Client: The target is a phage tail assembly chaperone-like domain-containing protein from Sporomusaceae.

Target sequence: MNRHYAKFNENGERETSITFNIHFSNEEELQPYLKKGFIPVTDEEQALYATNQYLRGTDGKPVQKPPYVPTAEEKMAAIRTERDWLLDASDKYMMIDYPVTDEQRETWRIYRQALRDMPANCDPDNPTWPVAPQ

Starting minibinder: SNLSRMELRISLVPLMRRFQAEIEENERAGGALERELIEAAKSILADALSLLEVAREQGFERVAEMYERFIRELEEFIRSR

Folding the sequences together gives this model.
């Protein structure tokens, strides 16, 4: 019993994957998936397919889909996603009853404002992230 | 693994979009696709966990934190259903 299995269409495109302790926990639970055409993949292969940038080649090995070059839009979407999560992670410091001094709260406010401002002028290939207060 | 920091970072957004699209499809179907949504969420979770493992192995701490947060959202979603 392998950790990961994946199902592929005729063009080598992965339809989906299943994983031990997420979709099945024993051989009996695995069998319905095997009957549907899921085949084993290694941990490394699963990670490549998880990007959706790889096909299963005729030799059974992952082959990168051509051409893959991230667009500036894709890079900026990832940057904004990370920025939003840094804001979420720091929300607590803005709360009136959180145990920080007024001075510490002000340093967090400044940091959060820098986060809000950084996407407008950032280089998508080399973003400069504000440094969180200590 | 041969995945770069950038490849791991940008791969998260399509996973999030896939999850949202499954939610919206179930809503358009009036909840008739609930089982399919849960199955899809599990597969998205499996993909996210696989990419998190690579990020951790390569020491990409900030990328790993991004995946950890999304994974917590997926786990809570699945648990709540």
């Amino acid at each position: 019993m392998n950790r990961h299995y994946a199902k592929f269409n005729e063009n080598g495109e992965r339809e989906t994957s299943i994983t031990f302790n997420i979709h099945f926990s024993n051989e009996e639970e695995l069998q319905p998936y095997l009957k549907k055409g899921f085949i084993p993949v290694t941990d490394e292969e699963q990670a490549l397919y998880a990007t959706n940038q790889y096909l299963r080649g005729t030799d059974g090995k992952p082959v990168q889909k051509p051409p893959y070059v991230p667009t500036a839009e894709e890079k900026m979407a990832a940057i904004r996603t990370e920025r939003d999560w840094l804001l979420d992670a720091s929300d607590k410091y803005m709360m009136i009853d959180y145990p920080v001094t007024d001075e510490q709260r002000e340093t967090w406010r400044i940091y959060r404002q820098a986060l809000r401002d950084m996407p407008a002028n950032c280089d998508p290939d080399n973003p400069t992230w504000p440094v969180a207060p200590q | 693994s041969n995945l770069s920091r950038m490849e791991l970072r940008i791969s998260l957004v399509p996973l999030m979009r896939r999850f949202q699209a499954e939610i919206e499809e179930n809503e358009r179907a009036g909840g008739a696709l609930e089982r399919e949504l849960i199955e899809a969420a599990k597969s998205i979770l499996a993909d996210a966990l696989s990419l998190l493992e690579v990020a951790r192995e390569q020491g990409f701490e900030r990328v790993a934190e991004m995946y950890e947060r999304f994974i917590r959202e997926l786990e809570e979603f699945i648990r709540s259903r």

Consultant: Every structure discussed here, and every gain, loss or lack of change, is computed rather than measured.

Client: What does Ser1 to Val do? This serine at the binder's N-terminus has no stable contact with the target.

Consultant: It is predicted to be neutral and is not kept. Valine reaches the target's Glu44 and Leu48, but that brings no clear benefit in this design.

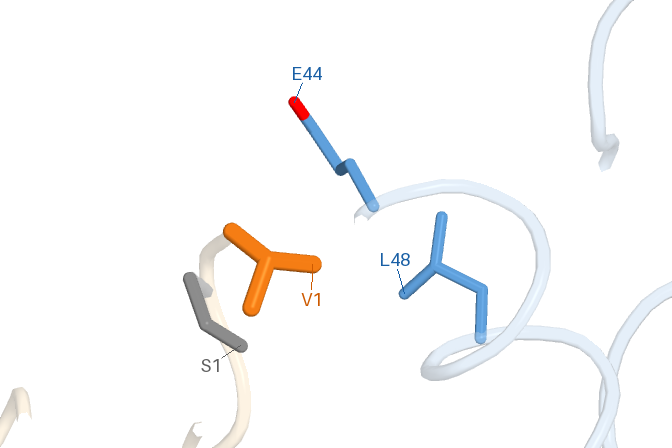
Ser1 to Val beside target Glu44 and Leu48, with the old side chain in gray, the new one in orange and target residues in blue. Only one of the repeated predictions is pictured each time, with dashes for its possible hydrogen bonds; a bond that most other predictions lack is treated as absent in the text.

Client: In helix 2, binder Ser43 hydrogen bonds to target Thr16, His23 and the backbone of Ser17. What about Ser43 to Ala?

Consultant: Predicted binding is about the same, so serine stays. Alanine only grazes Thr16 and His23, and binder Glu39 loses its hydrogen bond to target Tyr33. These bonds may add little over bonds to water.

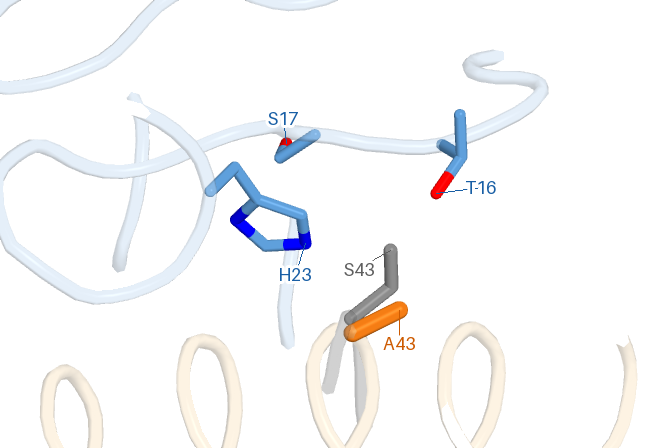
Ser43 to Ala, with target Thr16, Ser17 and His23.

Client: And Ser43 to Gly, removing that side chain altogether?

Consultant: This too is predicted to be tolerated, without being adopted. Glycine makes only faint contact with the same target residues, again suggesting that the hydroxyl is dispensable.

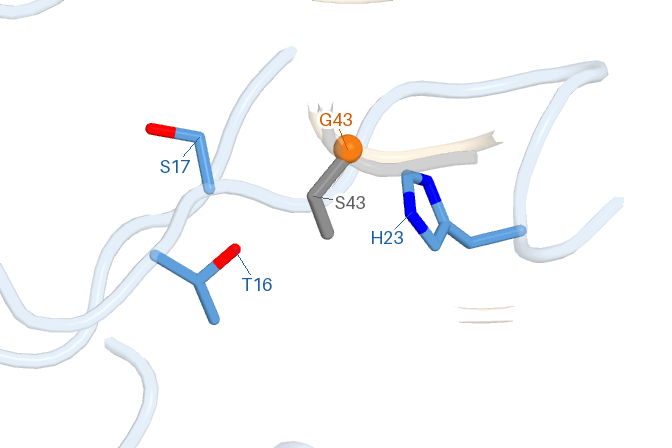
Ser43 to Gly, with target Thr16, Ser17 and His23.

Client: Binder Ser11, in helix 1, rests against target Thr51. How does Ser11 to Thr fare?

Consultant: The mutant ties with the starting design in silico and is set aside. Threonine merely brushes target Ala50 and Thr51, and binder Val13 loses contact with target Ala77. The added methyl apparently finds nothing useful to fill.

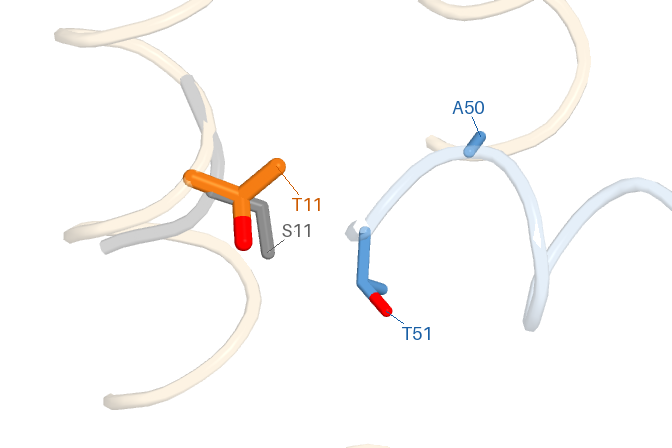
Ser11 to Thr near target Ala50 and Thr51.

Client: What about Leu3 to Val? This leucine in the binder's opening loop lies across target Ala47, Leu48 and Thr51.

Consultant: Predicted binding is essentially unchanged, and leucine remains. The shorter valine keeps only Thr51, so the longer reach seems unnecessary.

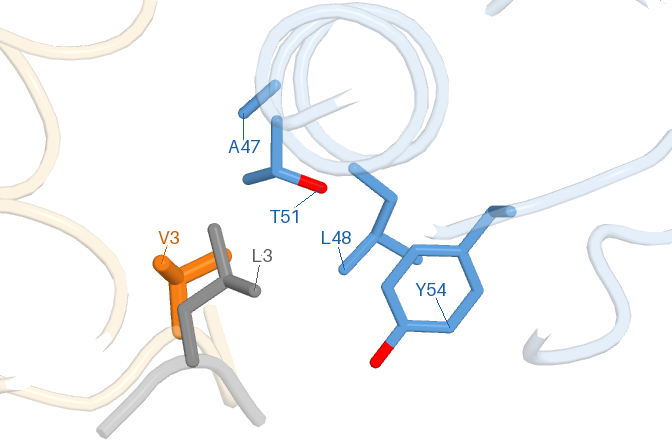
Leu3 to Val, with target Ala47, Leu48, Thr51 and Tyr54.

Client: Binder Leu51, in helix 2, covers target Ala47 and Ala50. What happens with Leu51 to Asp?

Consultant: Predicted binding is weaker, and the mutation is dropped. Aspartate hardly reaches those alanines or target Thr51, and binder Leu12 and Met16 lose contact with target Trp85. A likely cause is that a short, charged side chain is a poor partner for alanine methyl groups, which cannot replace the water around a carboxylate.

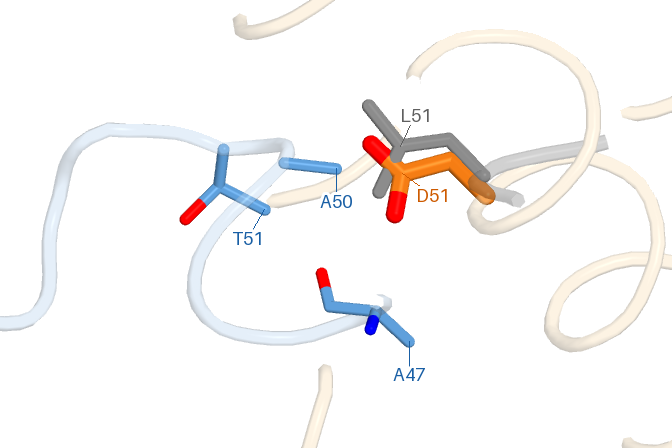
Leu51 to Asp opposite target Ala47, Ala50 and Thr51.

Client: In helix 3, binder Arg69 leans on target Trp85 and forms a salt bridge with Asp88. What does Arg69 to Tyr do?

Consultant: It is predicted to be neutral, so arginine stays. Tyrosine keeps the Trp85 contact without the salt bridge. Binder Glu65 gains contact with Trp85 and binder Met66 with target Thr81, while binder Leu12 and Met16 leave Trp85. Either the bridge matters little or the rearranged packing compensates.

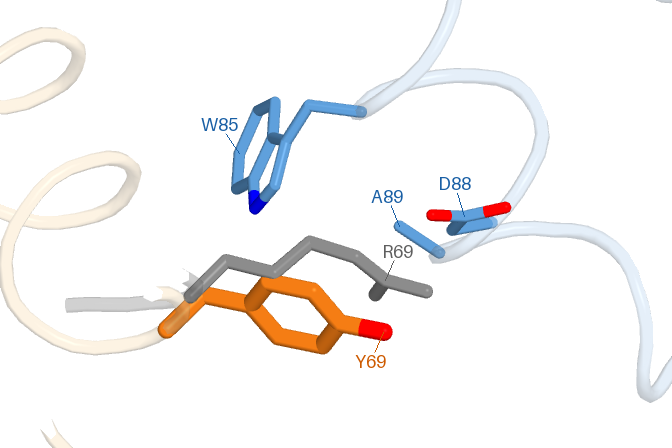
Arg69 to Tyr, with target Trp85, Asp88 and Ala89.

Client: Binder Arg9, in helix 1, touches target Ala78 and forms a salt bridge with Glu82. How about Arg9 to Leu?

Consultant: This mutant outperforms the start in silico and becomes the best design so far. Leucine itself only skims Ala78 and Glu82, but binder Arg5 takes over the salt bridge. Binder Ile10 gains target Glu74 and binder Ser50 gains target Gln46, while the binder's Leu3 leaves target Ala47 and its Leu12 and Met16 leave Trp85. The benefit may be indirect, with a smaller residue letting its neighbors settle while Glu82 stays paired.

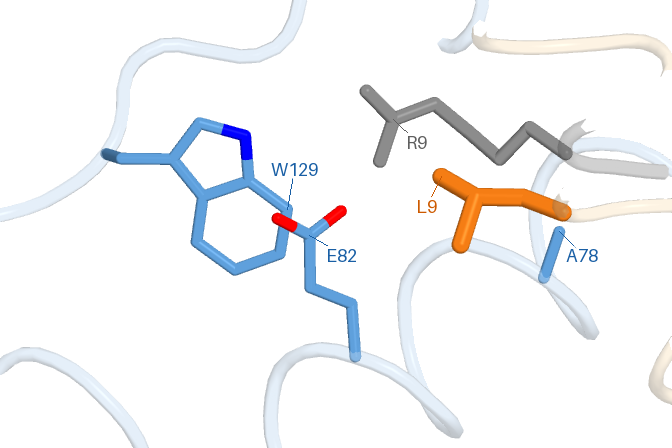
Arg9 to Leu, with target Ala78, Glu82 and Trp129.

Client: With Leu9 in place, binder Ser1 touches target Glu44 and Leu48. What does Ser1 to Val do here?

Consultant: Now predicted binding is stronger, and the best design so far carries both Val1 and Leu9. Valine meets the same target residues, probably offering Leu48 more nonpolar surface. Since this mutation is predicted to be neutral in the starting design, its value may depend on the terminus already lying against the target.

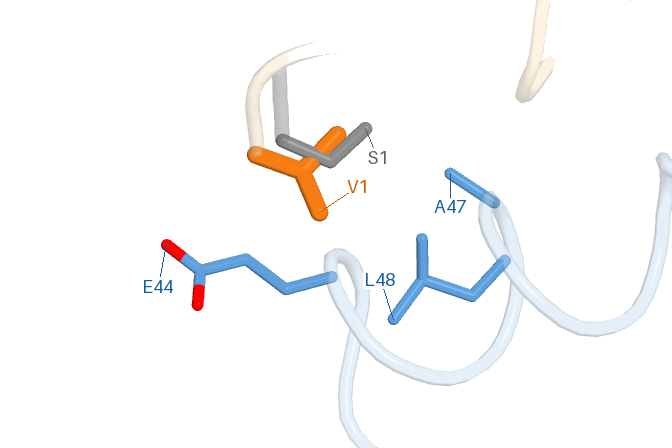
Ser1 to Val, with target Glu44, Ala47 and Leu48.

Client: Binder Glu39, in helix 2, now makes only glancing contact with target His23 and Tyr33. What about Glu39 to Arg?

Consultant: The charge reversal is predicted to be tolerated, but is not carried forward. Arginine finds no lasting partner, which suggests a peripheral position.

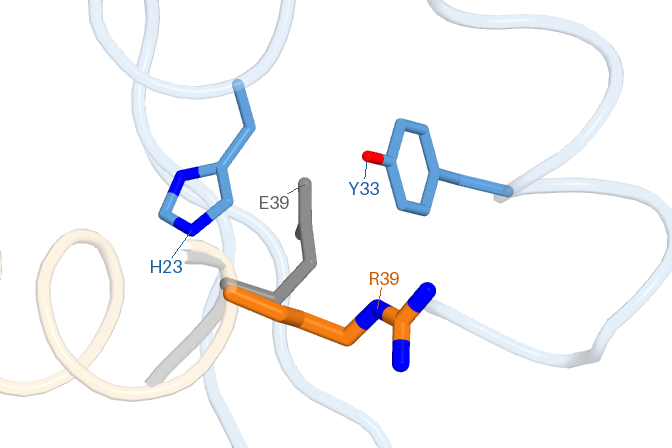
Glu39 to Arg, with target His23 and Tyr33.

Client: Binder Asp47, in helix 2, has a salt bridge to target Arg14, a hydrogen bond to Gln46 and contact with Ala50. How does Asp47 to Glu compare?

Consultant: It is predicted to be deleterious, so aspartate stays. Glutamate retains the bridge and the Ala50 contact but loses the Gln46 bond, and new hydrogen bonds from binder Glu39 and Ser43 do not compensate. The extra methylene probably stops the carboxylate from serving both polar partners at once.

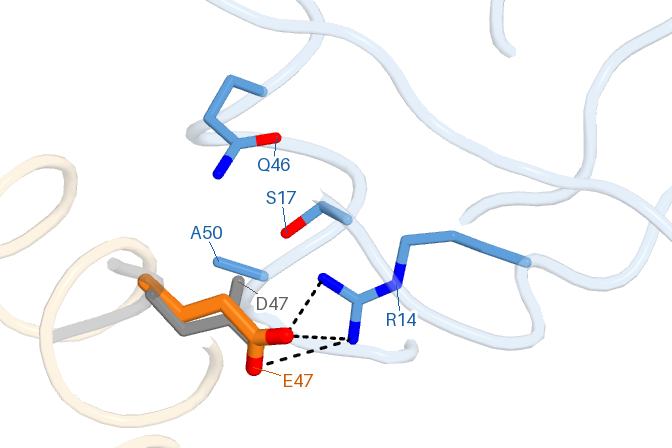
Asp47 to Glu among target Arg14, Ser17, Gln46 and Ala50.

Client: And Met66 to Lys? This methionine in binder helix 3 nestles against target Thr81, Glu82 and Trp85.

Consultant: The mutant underperforms in silico and is discarded. Lysine gains a salt bridge to Glu82 but gives up the methionine's packing. Among other shifts, binder Met6 and Ile10 lose target Lys75, and binder Arg18 nears the like-charged target Arg14. Nonpolar coverage here seems worth more than another ion pair.

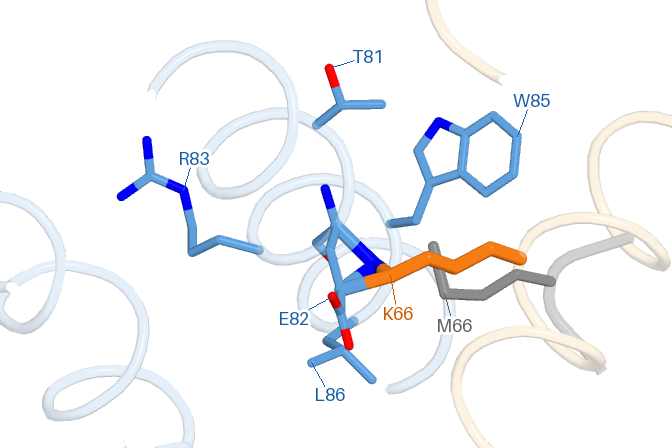
Met66 to Lys, with target Thr81, Glu82, Arg83, Trp85 and Leu86.

Client: Binder Glu53, in helix 2, pairs with target Arg3 but also sits near the target's negative Asp43. What does Glu53 to Phe give?

Consultant: Predicted binding holds level, and glutamate is retained. Phenylalanine has no persistent target contact, while binder Glu39 and Ser43 gain hydrogen bonds. Losing an attraction and a repulsion together may roughly cancel out.

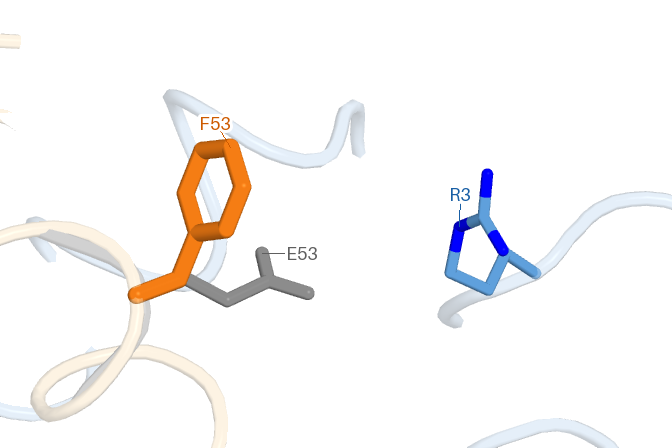
Glu53 to Phe, with target Arg3.

Client: Binder Arg5, in helix 1, now bridges to target Glu82. What happens with Arg5 to Asn?

Consultant: That is predicted to be damaging, so arginine stays. Asparagine makes no steady contact, although binder Leu9 settles against Glu82. The short, neutral amide cannot replace the salt bridge, which supports the idea that Arg5 contributes once Arg9 is gone.

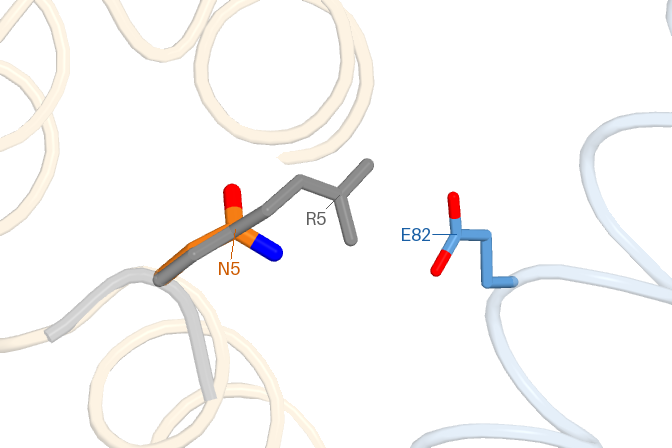
Arg5 to Asn, with target Glu82.

Client: How about Ala46 to Thr? This alanine in binder helix 2 lightly contacts target Thr19, Ile22, His23 and Gln46.

Consultant: It is predicted to be neutral and is not adopted. Threonine fits against target Ser17 and Thr19 and hydrogen bonds to the latter. The contacts do not explain the lack of gain, though threonine's lower helix propensity could offset them.

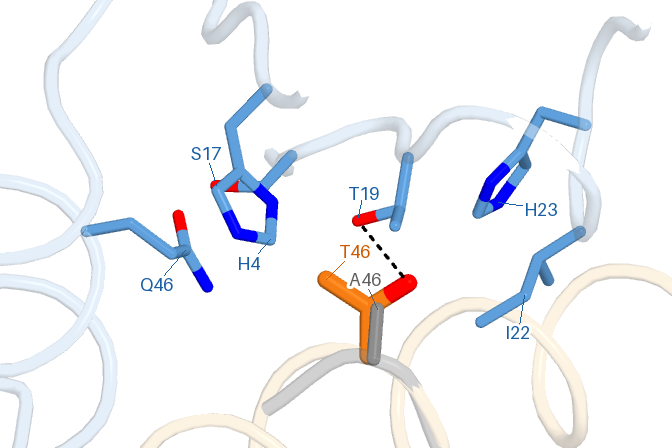
Ala46 to Thr, with target His4, Ser17, Thr19, Ile22, His23 and Gln46.

Client: Binder Leu9 only just reaches target Ala78 and Glu82. What does Leu9 to Phe do?

Consultant: Predicted binding is far weaker, and leucine stays. The ring presses against target Ala78, Ile79 and Glu82, but binder Ile10 trades target Glu74 and Lys75 for Tyr68, and binder Arg18 approaches target Arg14. The rigid bulk may push helix 1 out of position, so closer contact at one residue could cost the fit elsewhere.

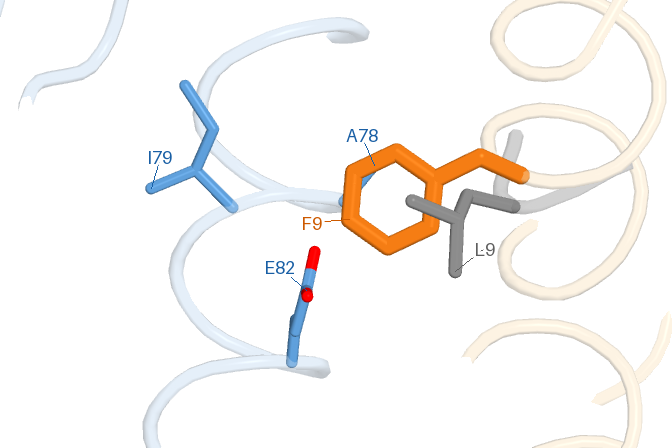
Leu9 to Phe beside target Ala78, Ile79 and Glu82.

Client: Binder Glu65, in helix 3, lies against target Trp85. What about Glu65 to Tyr?

Consultant: It underperforms the best design so far in silico and is dropped. Tyrosine still touches Trp85, and binder Ser43 gains a hydrogen bond to target His23, so the contacts leave the loss unexplained.

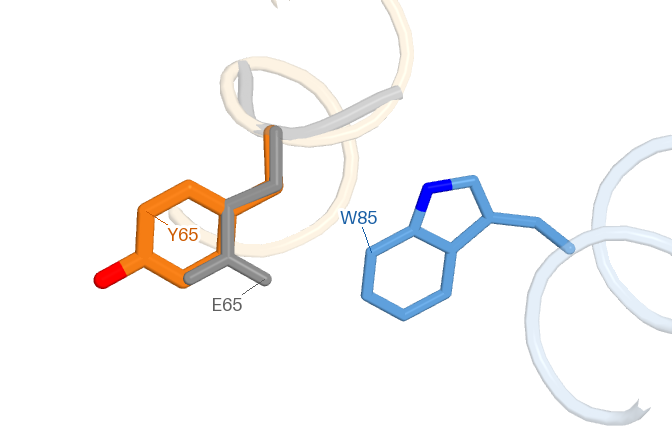
Glu65 to Tyr beside target Trp85.

Client: Returning to binder Glu53, near target Arg3 and Asp43, how does Glu53 to Met fare?

Consultant: It is predicted to be tolerated, leaving the best design so far unchanged. Methionine does not engage the target, while binder Ser43 gains a hydrogen bond to target His23. As with phenylalanine, the charge here seems to have little net value.

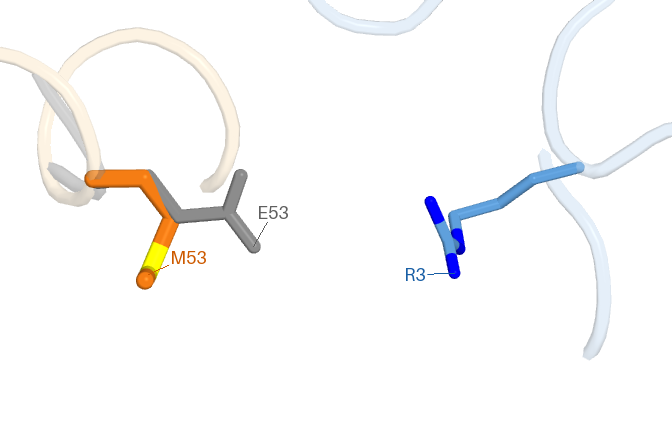
Glu53 to Met, with target Arg3.

Client: Which design comes out best overall?

Consultant: The one combining Arg9 to Leu with Ser1 to Val. Its predicted binding is far stronger than the starting design's, and its interface is modelled with confidence.

Final sequence: VNLSRMELLISLVPLMRRFQAEIEENERAGGALERELIEAAKSILADALSLLEVAREQGFERVAEMYERFIRELEEFIRSR

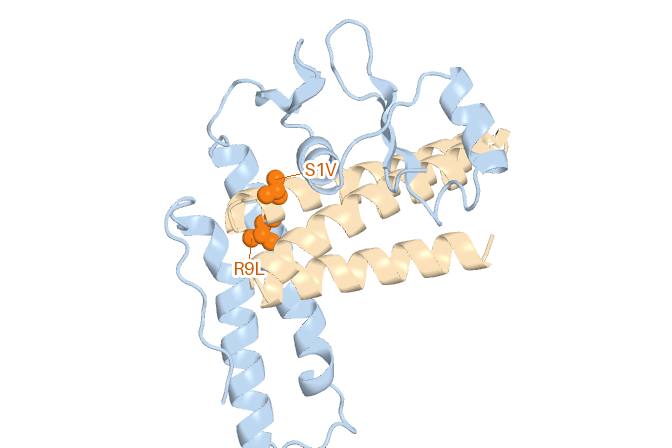
The final complex, with the target in pale blue, the binder in pale orange and the changed side chains, Val1 and Leu9, as orange spheres.

Client: So what does this target want from a binder?

Consultant: Along the target helix bearing Ala78, Glu82 and Trp85, the predictions favor leucine at binder position 9, an arginine at 5 to pair with Glu82, methionine's nonpolar packing at 66, and glutamate over tyrosine at 65. Around target Ala47, Leu48 and Ala50, they favor leucine at binder position 51 and, once Leu9 is present, valine at 1. Binder position 47 suits a short acid that meets both target Arg14 and Gln46.

Binder positions 3, 11, 39, 43, 46, 53 and 69 accept the substitutions tried with little predicted effect, even where hydrogen bonds or salt bridges disappear. The predictions argue against charge in place of nonpolar packing at 51 or 66, a longer acid at 47, losing the salt bridge at 5 and, most strongly, phenylalanine's bulk at 9.